# Designing a minibinder against NrdI

The target is NrdI, the class Ib ribonucleoside-diphosphate reductase assembly flavoprotein from Bacillaceae.

Target sequence: MLIVAYASLTGNVRRFIASLDGFESIEISSDTVIKSPFVLITYTTGKGQTPREVVHFLERGDNSKNLKGVIGSGNRNWGRNFCKGAKSVSSFYNVPLIHEFEMSGSLDDISIVTDKLKELKGRCKIDKMDTTE

Starting binder: NEPDTEEERLLAEDFRRISRLFRRMLREGRSSAYEVRKAFQAARFYAQQLSEFEAIRRELEELRRLYQ

Predicted complex (target, then binder):
């Protein structure tokens, strides 16, 4: 099972998640523990920082061992800092930056992310659950 | 134009807390290598968010020396 973990400040990521069908999602807090493979969707804050709740969540216990990729929500007005919160996660934990979208995302963004998550979910399912005997 | 000073302040408190924990782990010698490595990893990630602050960079460099 692949979980979509997310952080949202002003509702942009939350609205994107609401349009993303077929996935169990969890809005993270500093106390969240996820023991299944997951993808993180996060915004950027401050001067290009990963949000504090995301930093806490990823460093809590072994959560980061289950991180399979990250998706960024951002604002192009930030220039070089566009989606830097997600890029920072991707580079530090050495996981794919799957997709970047502006604000709450377009229909194209939903379609692209849905396809990539289905592909990733298939891999996780085969890896863990293929016990035919 | 101004960074979220509350966010930066809270991240700095988190970094200081993990730095104190890491130093305590080394002093007491009761933590596993895995636990020490996790604490150092956390310190690095918090510091990455605060890389523009000289005091944070200086403390991380000291932790790195202690970690060897």
């Amino acid at each position: 099972m692949l979980i979509v973990a997310y952080a949202s400040l002003t509702g942009n990521v939350r609205r994107f998640i609401a349009s993303l069908d077929g996935f169990e999602s969890i809005e993270i807090s500093s106390d969240t523990v996820i023991k299944s493979p997951f993808v993180l969707i996060t915004y950027t804050t401050g001067k290009g920082q990963t949000p504090r709740e995301v930093v806490h969540f990823l460093e809590r216990g072994d959560n980061s061992k289950n991180l399979k990729g990250v998706i960024g929500s951002g604002n192009r007005n930030w220039g070089r800092n566009f989606c830097k919160g997600a890029k920072s996660v991707s580079s530090f934990y050495n996981v794919p930056l799957i997709h970047e979208f502006e604000m709450s995302g377009s229909l194209d963004d939903i379609s692209i992310v849905t396809d990539k998550l289905k592909e990733l979910k298939g891999r996780c399912k085969i890896d863990k659950m293929d016990t035919t005997e | 134009n101004e960074p979220d000073t509350e966010e930066e302040r809270l991240l700095a408190e988190d970094f200081r807390r993990i730095s104190r924990l890491f130093r305590r782990m080394l002093r007491e010698g009761r933590s596993s290598a895995y636990e020490v490595r996790k604490a150092f990893q956390a310190a690095r990630f918090y510091a990455q968010q605060l890389s523009e602050f000289e005091a944070i960079r200086r403390e991380l460099e000291e932790l790195r020396r202690l970690y060897q």

All structures and binding effects here are computed predictions, not measurements.

## Round 1

Problem: Leu10, in the binder's first helix, rests against target Arg52. Is glycine in place of Leu10 predicted to improve binding, or to be a liability?

Solution: It greatly improves predicted binding, and this variant becomes the incumbent, the design to beat. The Gly10 backbone hydrogen-bonds to target Arg52, and binder Leu11 gains contact with target Gln49. Removing the side chain probably lets the helix settle closer.

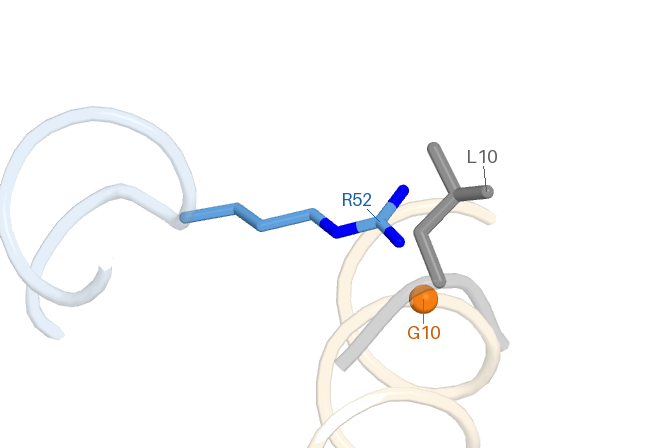
Glycine (orange) in place of Leu10 (gray), with target Arg52 (blue). The close-ups each come from a single predicted structure, whose polar contacts are dashed; some don't hold up in repeat predictions, and the text doesn't count them.

## Round 2

Problem: Binder Phe22, in the first helix, has no lasting target contact; Gln48, in the second, hydrogen-bonds to target Ser88 and touches Phe92. With leucine in place of both, is predicted binding up, down or flat?

Solution: Up, and both replacements carry forward. Leu22 makes no lasting contact either, and Leu48 only grazes target Ser88 and Phe92, while binder Phe45 reaches target Thr50. Leucine may stabilize the helices, but this round cannot apportion credit.

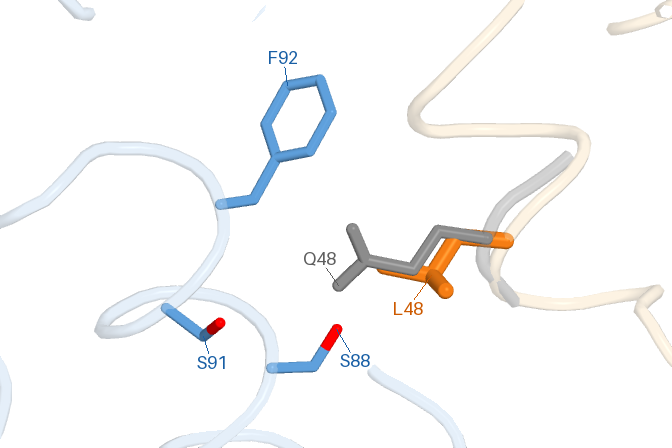
Leucine in place of Gln48, with target Ser88, Ser91 and Phe92.

## Round 3

Problem: Gln41, in the binder's second helix, hydrogen-bonds to target Glu59 and touches Phe92. Say we put arginine in its place. Gain, loss or no real change in predicted binding?

Solution: No real change, so the incumbent stays. Arg41 forms a salt bridge with target Glu59 and a hydrogen bond with Ser64. Binder Glu13 loses its bridge to target Arg52, perhaps offsetting these.

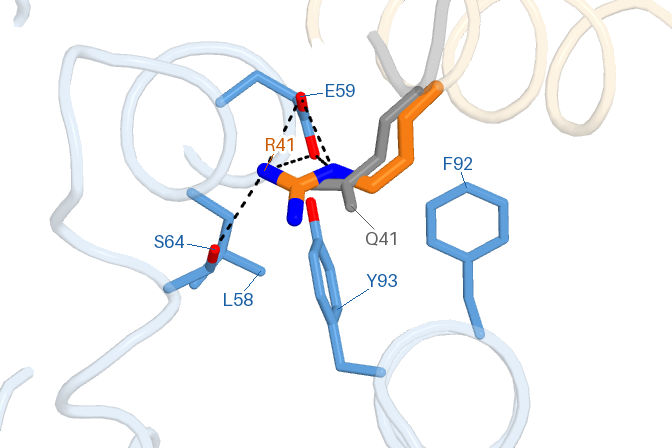
Arginine in place of Gln41, with target Glu59, Ser64 and Phe92.

## Round 4

Problem: Binder Leu48 grazes target Ser88 and Phe92. Its neighbor Gln49 hydrogen-bonds to target Gln49, Thr50 and Ser88 and touches Val55. Do asparagine in place of Leu48 and leucine in place of Gln49 weaken or strengthen predicted binding?

Solution: They weaken it in the model and are dropped. Asn48 has no stable contact, and Leu49 touches only target Thr50. The missing hydrogen bonds are a likely cause, though either replacement could contribute.

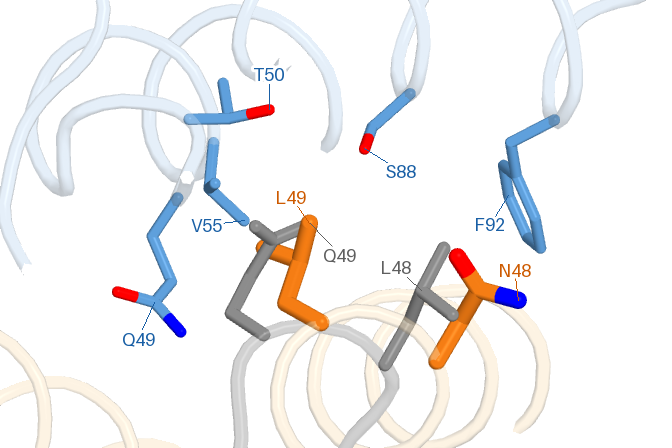
Asparagine in place of Leu48 and leucine in place of Gln49, with target Thr50, Ser88 and Phe92.

## Round 5

Problem: Binder Gln49 makes those hydrogen bonds, and Glu52, in a binder loop, pairs with target Lys47. Do phenylalanine in place of Gln49 and asparagine in place of Glu52 improve predicted binding, or are they a liability?

Solution: They are a large predicted liability, and the incumbent stays. Phe49 lies against target Gln49, Thr50 and Ser88 without hydrogen bonding, and Asn52 loses the salt bridge. Nonpolar bulk seems a poor substitute for these polar links.

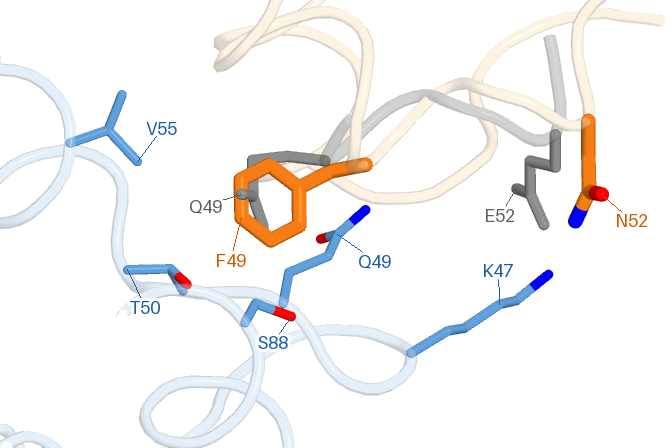
Phenylalanine in place of Gln49 and asparagine in place of Glu52, with target Lys47, Thr50 and Ser88.

## Round 6

Problem: Asp14, in the binder's first helix, pairs with target Arg52, while binder Gln49 bonds to target Thr50 and Ser88. With arginine in place of Asp14 and serine in place of Gln49, is predicted binding up, down or flat?

Solution: Far down, and neither is kept. The variant cannot be placed reliably on the target, so its contacts are unknown. Arginine may repel target Arg52, and serine may be too short to reach glutamine's partners.

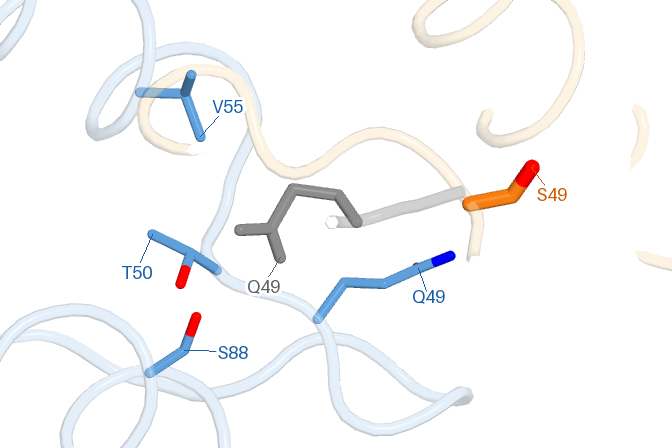
Serine in place of Gln49, overlaid on the incumbent's pose, with target Gln49, Thr50 and Ser88.

## Round 7

Problem: Glu8, in the binder's first helix, pairs with target Lys47; binder loop residue Arg30 has no regular target partner. Say we put glutamine in place of Glu8 and asparagine in place of Arg30. Predicted gain, loss or no real change?

Solution: No real change, and the incumbent stays. Gln8 still touches target Lys47 without the salt bridge, suggesting that this charge pair adds little.

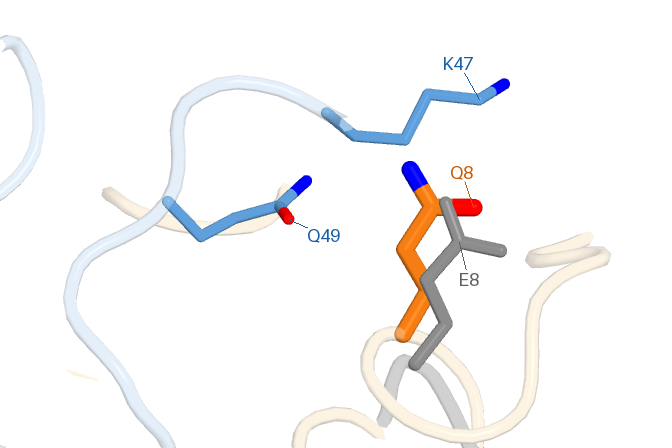
Glutamine in place of Glu8, with target Lys47 and Gln49.

## Round 8

Problem: Binder Glu52 forms a salt bridge with target Lys47. Does aspartate in its place weaken or strengthen predicted binding?

Solution: Neither; the prediction is steady and the incumbent remains. The shorter Asp52 keeps no lasting target contact, so this bridge also looks dispensable.

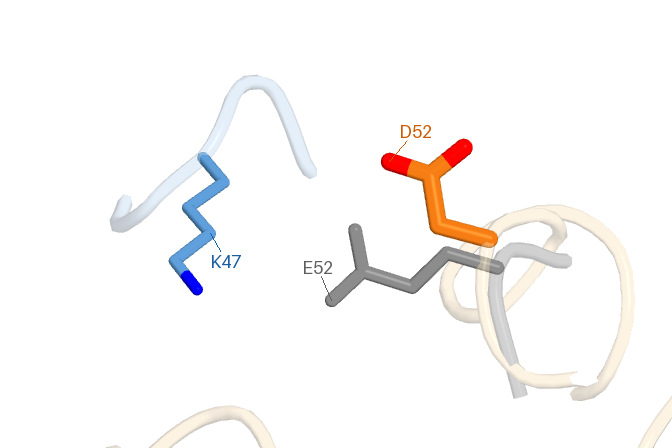
Aspartate in place of Glu52, with target Lys47.

## Round 9

Problem: Leu11, in the binder's first helix, leans on target Arg52. Does glutamate in its place improve predicted binding, or is it a liability?

Solution: It is a large predicted liability and is discarded. Glu11 only skims target Gln49, Thr50 and Arg52, and binder Glu7 loses its hold on that arginine. The position probably needs nonpolar packing more than a complementary charge.

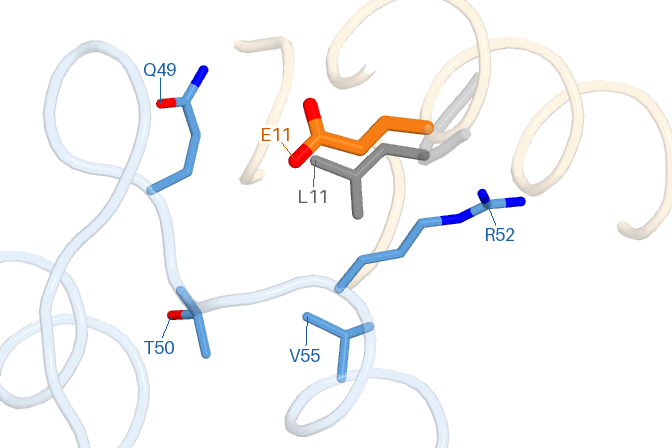
Glutamate in place of Leu11, with target Gln49, Thr50 and Arg52.

## Round 10

Problem: Phe45, in the binder's second helix, touches target Thr50, Val55, Val89, Phe92 and Tyr93. With glycine in its place, is predicted binding up, down or flat?

Solution: Far down, so Phe45 stays. No trustworthy bound arrangement emerges. Glycine probably leaves this largely hydrophobic patch uncovered and may also loosen the helix.

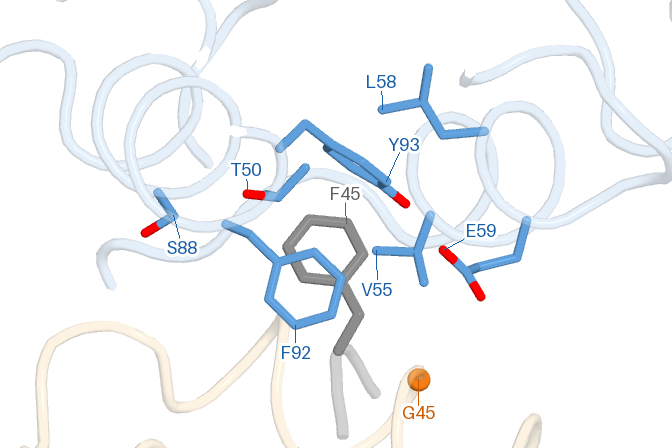
Glycine in place of Phe45, with target Thr50, Val55, Phe92 and Tyr93.

## Round 11

Problem: In the binder's second helix, Tyr46 touches target Val55, and Gln49 bonds to target Thr50 and Ser88. Say we put serine in place of both. Predicted gain, loss or no real change?

Solution: A large predicted loss, and neither is kept. The binder's placement is uncertain. Small serines plausibly give up both packing and hydrogen bonds, but their effects cannot be separated.

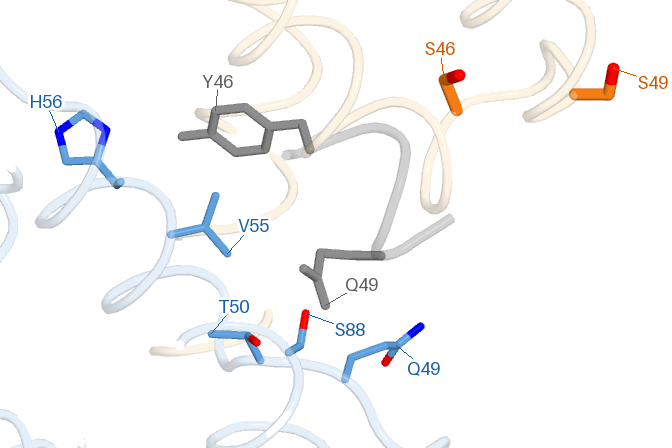
Serine in place of Tyr46 and Gln49, overlaid on the incumbent's pose, with target Thr50, Val55 and Ser88.

## Round 12

Problem: Binder Leu48 brushes target Ser88 and Phe92, and binder Glu52 pairs with target Lys47. Do glutamine in place of Leu48 and aspartate in place of Glu52 weaken or strengthen predicted binding?

Solution: They weaken it in the model, and the incumbent stays. Gln48 regains a hydrogen bond to target Ser88, while Asp52 loses the bridge. Aspartate alone is neutral in round 8, suggesting that position 48 prefers leucine, though its own contacts do not explain why.

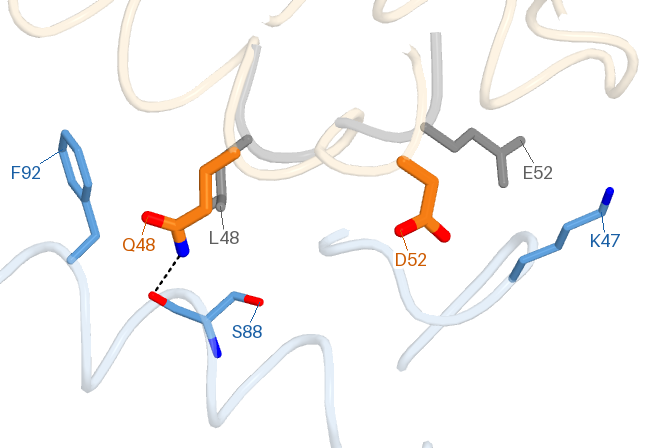
Glutamine in place of Leu48 and aspartate in place of Glu52, with target Lys47, Ser88 and Phe92.

## Round 13

Problem: Glu7, in the binder's first helix, touches target Thr45, hydrogen-bonds to the Arg52 backbone and lies near the like-charged Glu53. Does histidine in place of Glu7 improve predicted binding, or is it a liability?

Solution: Neither; it is predicted to be neutral and is not kept. His7 preserves the packing and hydrogen bond and adds contact with target Pro51. The repulsion it removes is probably minor.

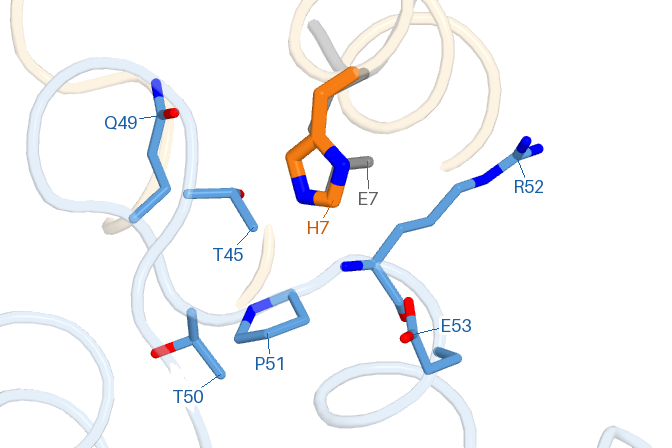
Histidine in place of Glu7, with target Thr45, Pro51, Arg52 and Glu53.

## Round 14

Problem: Binder Gly10 and Gln41 hydrogen-bond to target Arg52 and Glu59, respectively. With leucine in place of Gly10 and arginine in place of Gln41, is predicted binding up, down or flat?

Solution: Down, so the incumbent remains. Leu10 trades the backbone hydrogen bond for packing, and Arg41 again pairs with target Glu59. Since arginine alone is neutral in round 3, the restored bulk at position 10 is the likely cause.

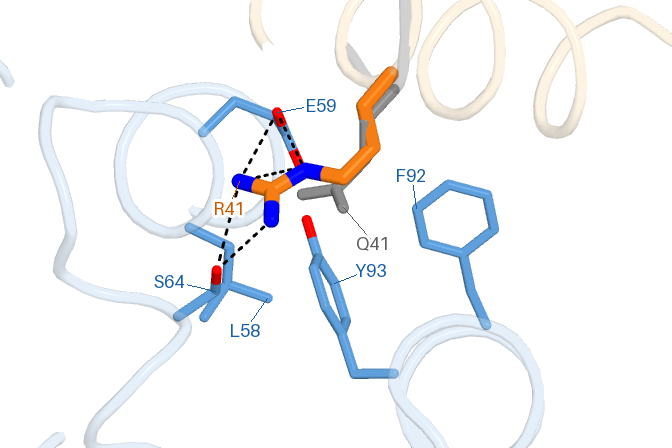
Arginine in place of Gln41, with target Glu59, Ser64 and Phe92.

## Round 15

Problem: In the binder's second helix, Ala42 touches target Glu59 and makes a backbone hydrogen bond to it, while Arg44 rests on target Phe92. Say we put leucine in place of Ala42 and lysine in place of Arg44. Predicted gain, loss or no real change?

Solution: A large predicted loss, and both are dropped. Each keeps its partner, but the backbone bond disappears and binder Glu7 lets go of target Arg52. Leucine may wedge the binder out of position.

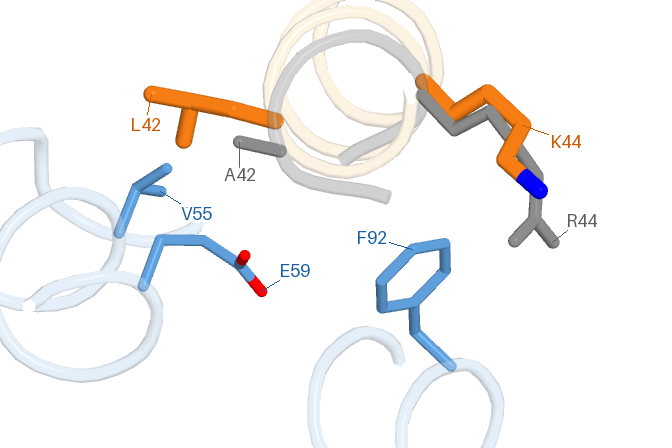
Leucine in place of Ala42 and lysine in place of Arg44, with target Val55, Glu59 and Phe92.

## Round 16

Problem: Binder Leu21, in the first helix, has no lasting target contact; Lys38, in the second, pairs with target Glu59 and bonds to the Gly61 backbone. Do glutamate in place of Leu21 and asparagine in place of Lys38 weaken or strengthen predicted binding?

Solution: They strengthen it in the model, giving a new incumbent. Glu21 has no regular target partner, and Asn38 only brushes target Asp62 and Lys65. Target Glu59 now forms a salt bridge with binder Arg17 and a hydrogen bond with binder Tyr46. This exchange may explain the gain, but neither replacement is tested alone.

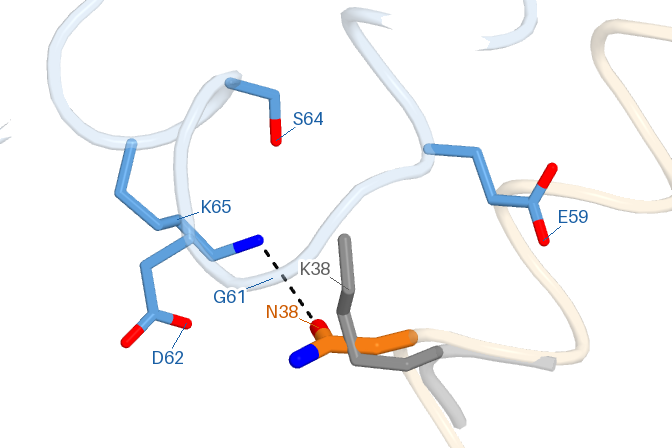
Asparagine in place of Lys38, with target Glu59, Gly61, Asp62 and Lys65.

## Round 17

Problem: Binder Arg44 rests on target Phe92. Does lysine in its place improve predicted binding, or is it a liability?

Solution: Neither; it is predicted to be neutral, and the incumbent stays. Lys44 touches the same ring, so either long side chain seems adequate. This points to Leu42 as the trouble in round 15, although the incumbent has since changed.

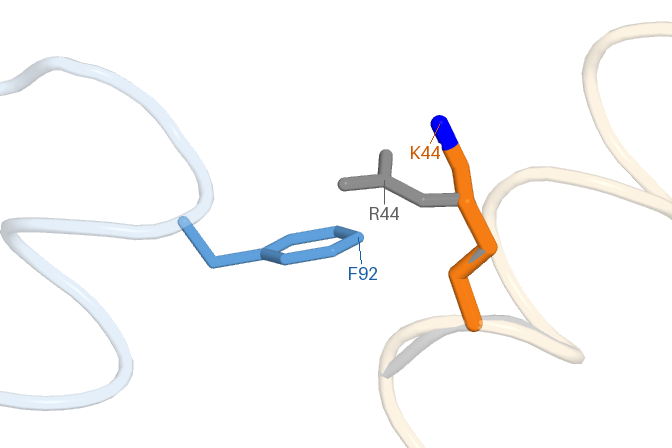
Lysine in place of Arg44, with target Phe92.

## Round 18

Problem: Binder Phe45 covers the patch around target Val55, Phe92 and Tyr93, and binder Gln49 bonds to target Thr50 and Ser88. With isoleucine in place of Phe45 and valine in place of Gln49, is predicted binding up, down or flat?

Solution: Far down, and neither is kept. The model finds no dependable placement. These branched side chains probably reproduce neither the ring's packing nor the amide's hydrogen bonds.

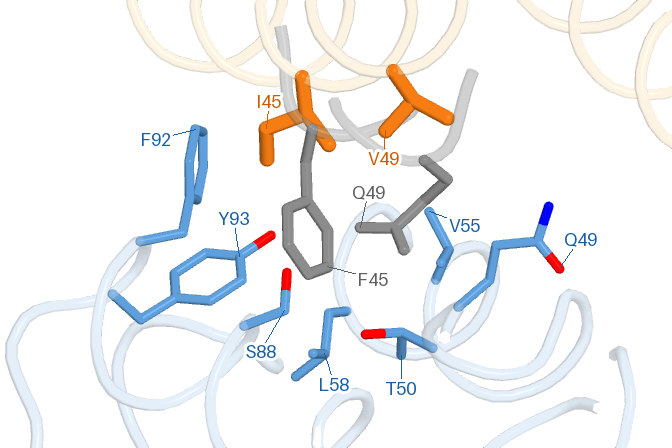
Isoleucine in place of Phe45 and valine in place of Gln49, overlaid on the incumbent's pose, with target Thr50, Val55, Ser88 and Phe92.

## What the predictions favor

The best design comes from round 16 and is predicted to bind far better than the start. It carries glycine in place of Leu10, glutamate in place of Leu21, leucine in place of Phe22 and Gln48, and asparagine in place of Lys38.

Final binder: NEPDTEEERGLAEDFRRISRELRRMLREGRSSAYEVRNAFQAARFYALQLSEFEAIRRELEELRRLYQ

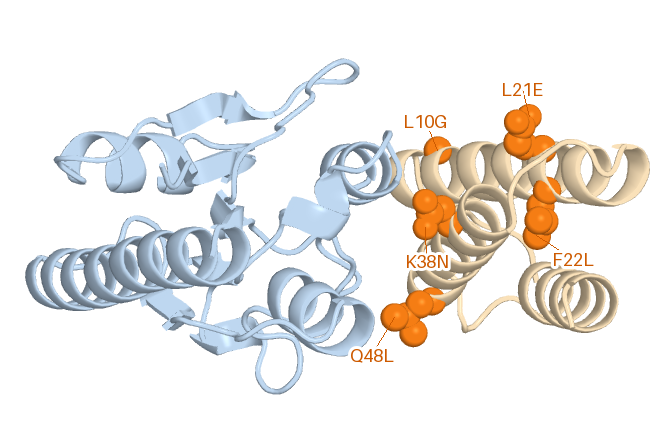
The final complex, with the target pale blue, the binder pale orange and side chains that differ from the start as orange spheres.

On the binder's second helix, the predictions favor aromatic Phe45 against the target's hydrophobic Val55, Val89, Phe92 and Tyr93. They also appear to favor the amide of binder Gln49, bonded to target Thr50 and Ser88: every variant lacking it fares worse, though each carries a second replacement.

On the first helix, they favor tiny Gly10 and nonpolar Leu11 beside target Arg52. Paired replacements give more tentative support to the binder's acidic Asp14, small Ala42, aromatic Tyr46 and nonpolar Leu48, and to Glu21 together with Asn38.

Binder positions 7, 8, 30, 41, 44 and 52 tolerate at least one polar alternative, and an extra salt bridge does not guarantee a predicted gain. The predictions argue against bulk at position 10 and probably 42, a negative charge at 11, and giving up the ring at 45 or the hydrogen bonds at 49.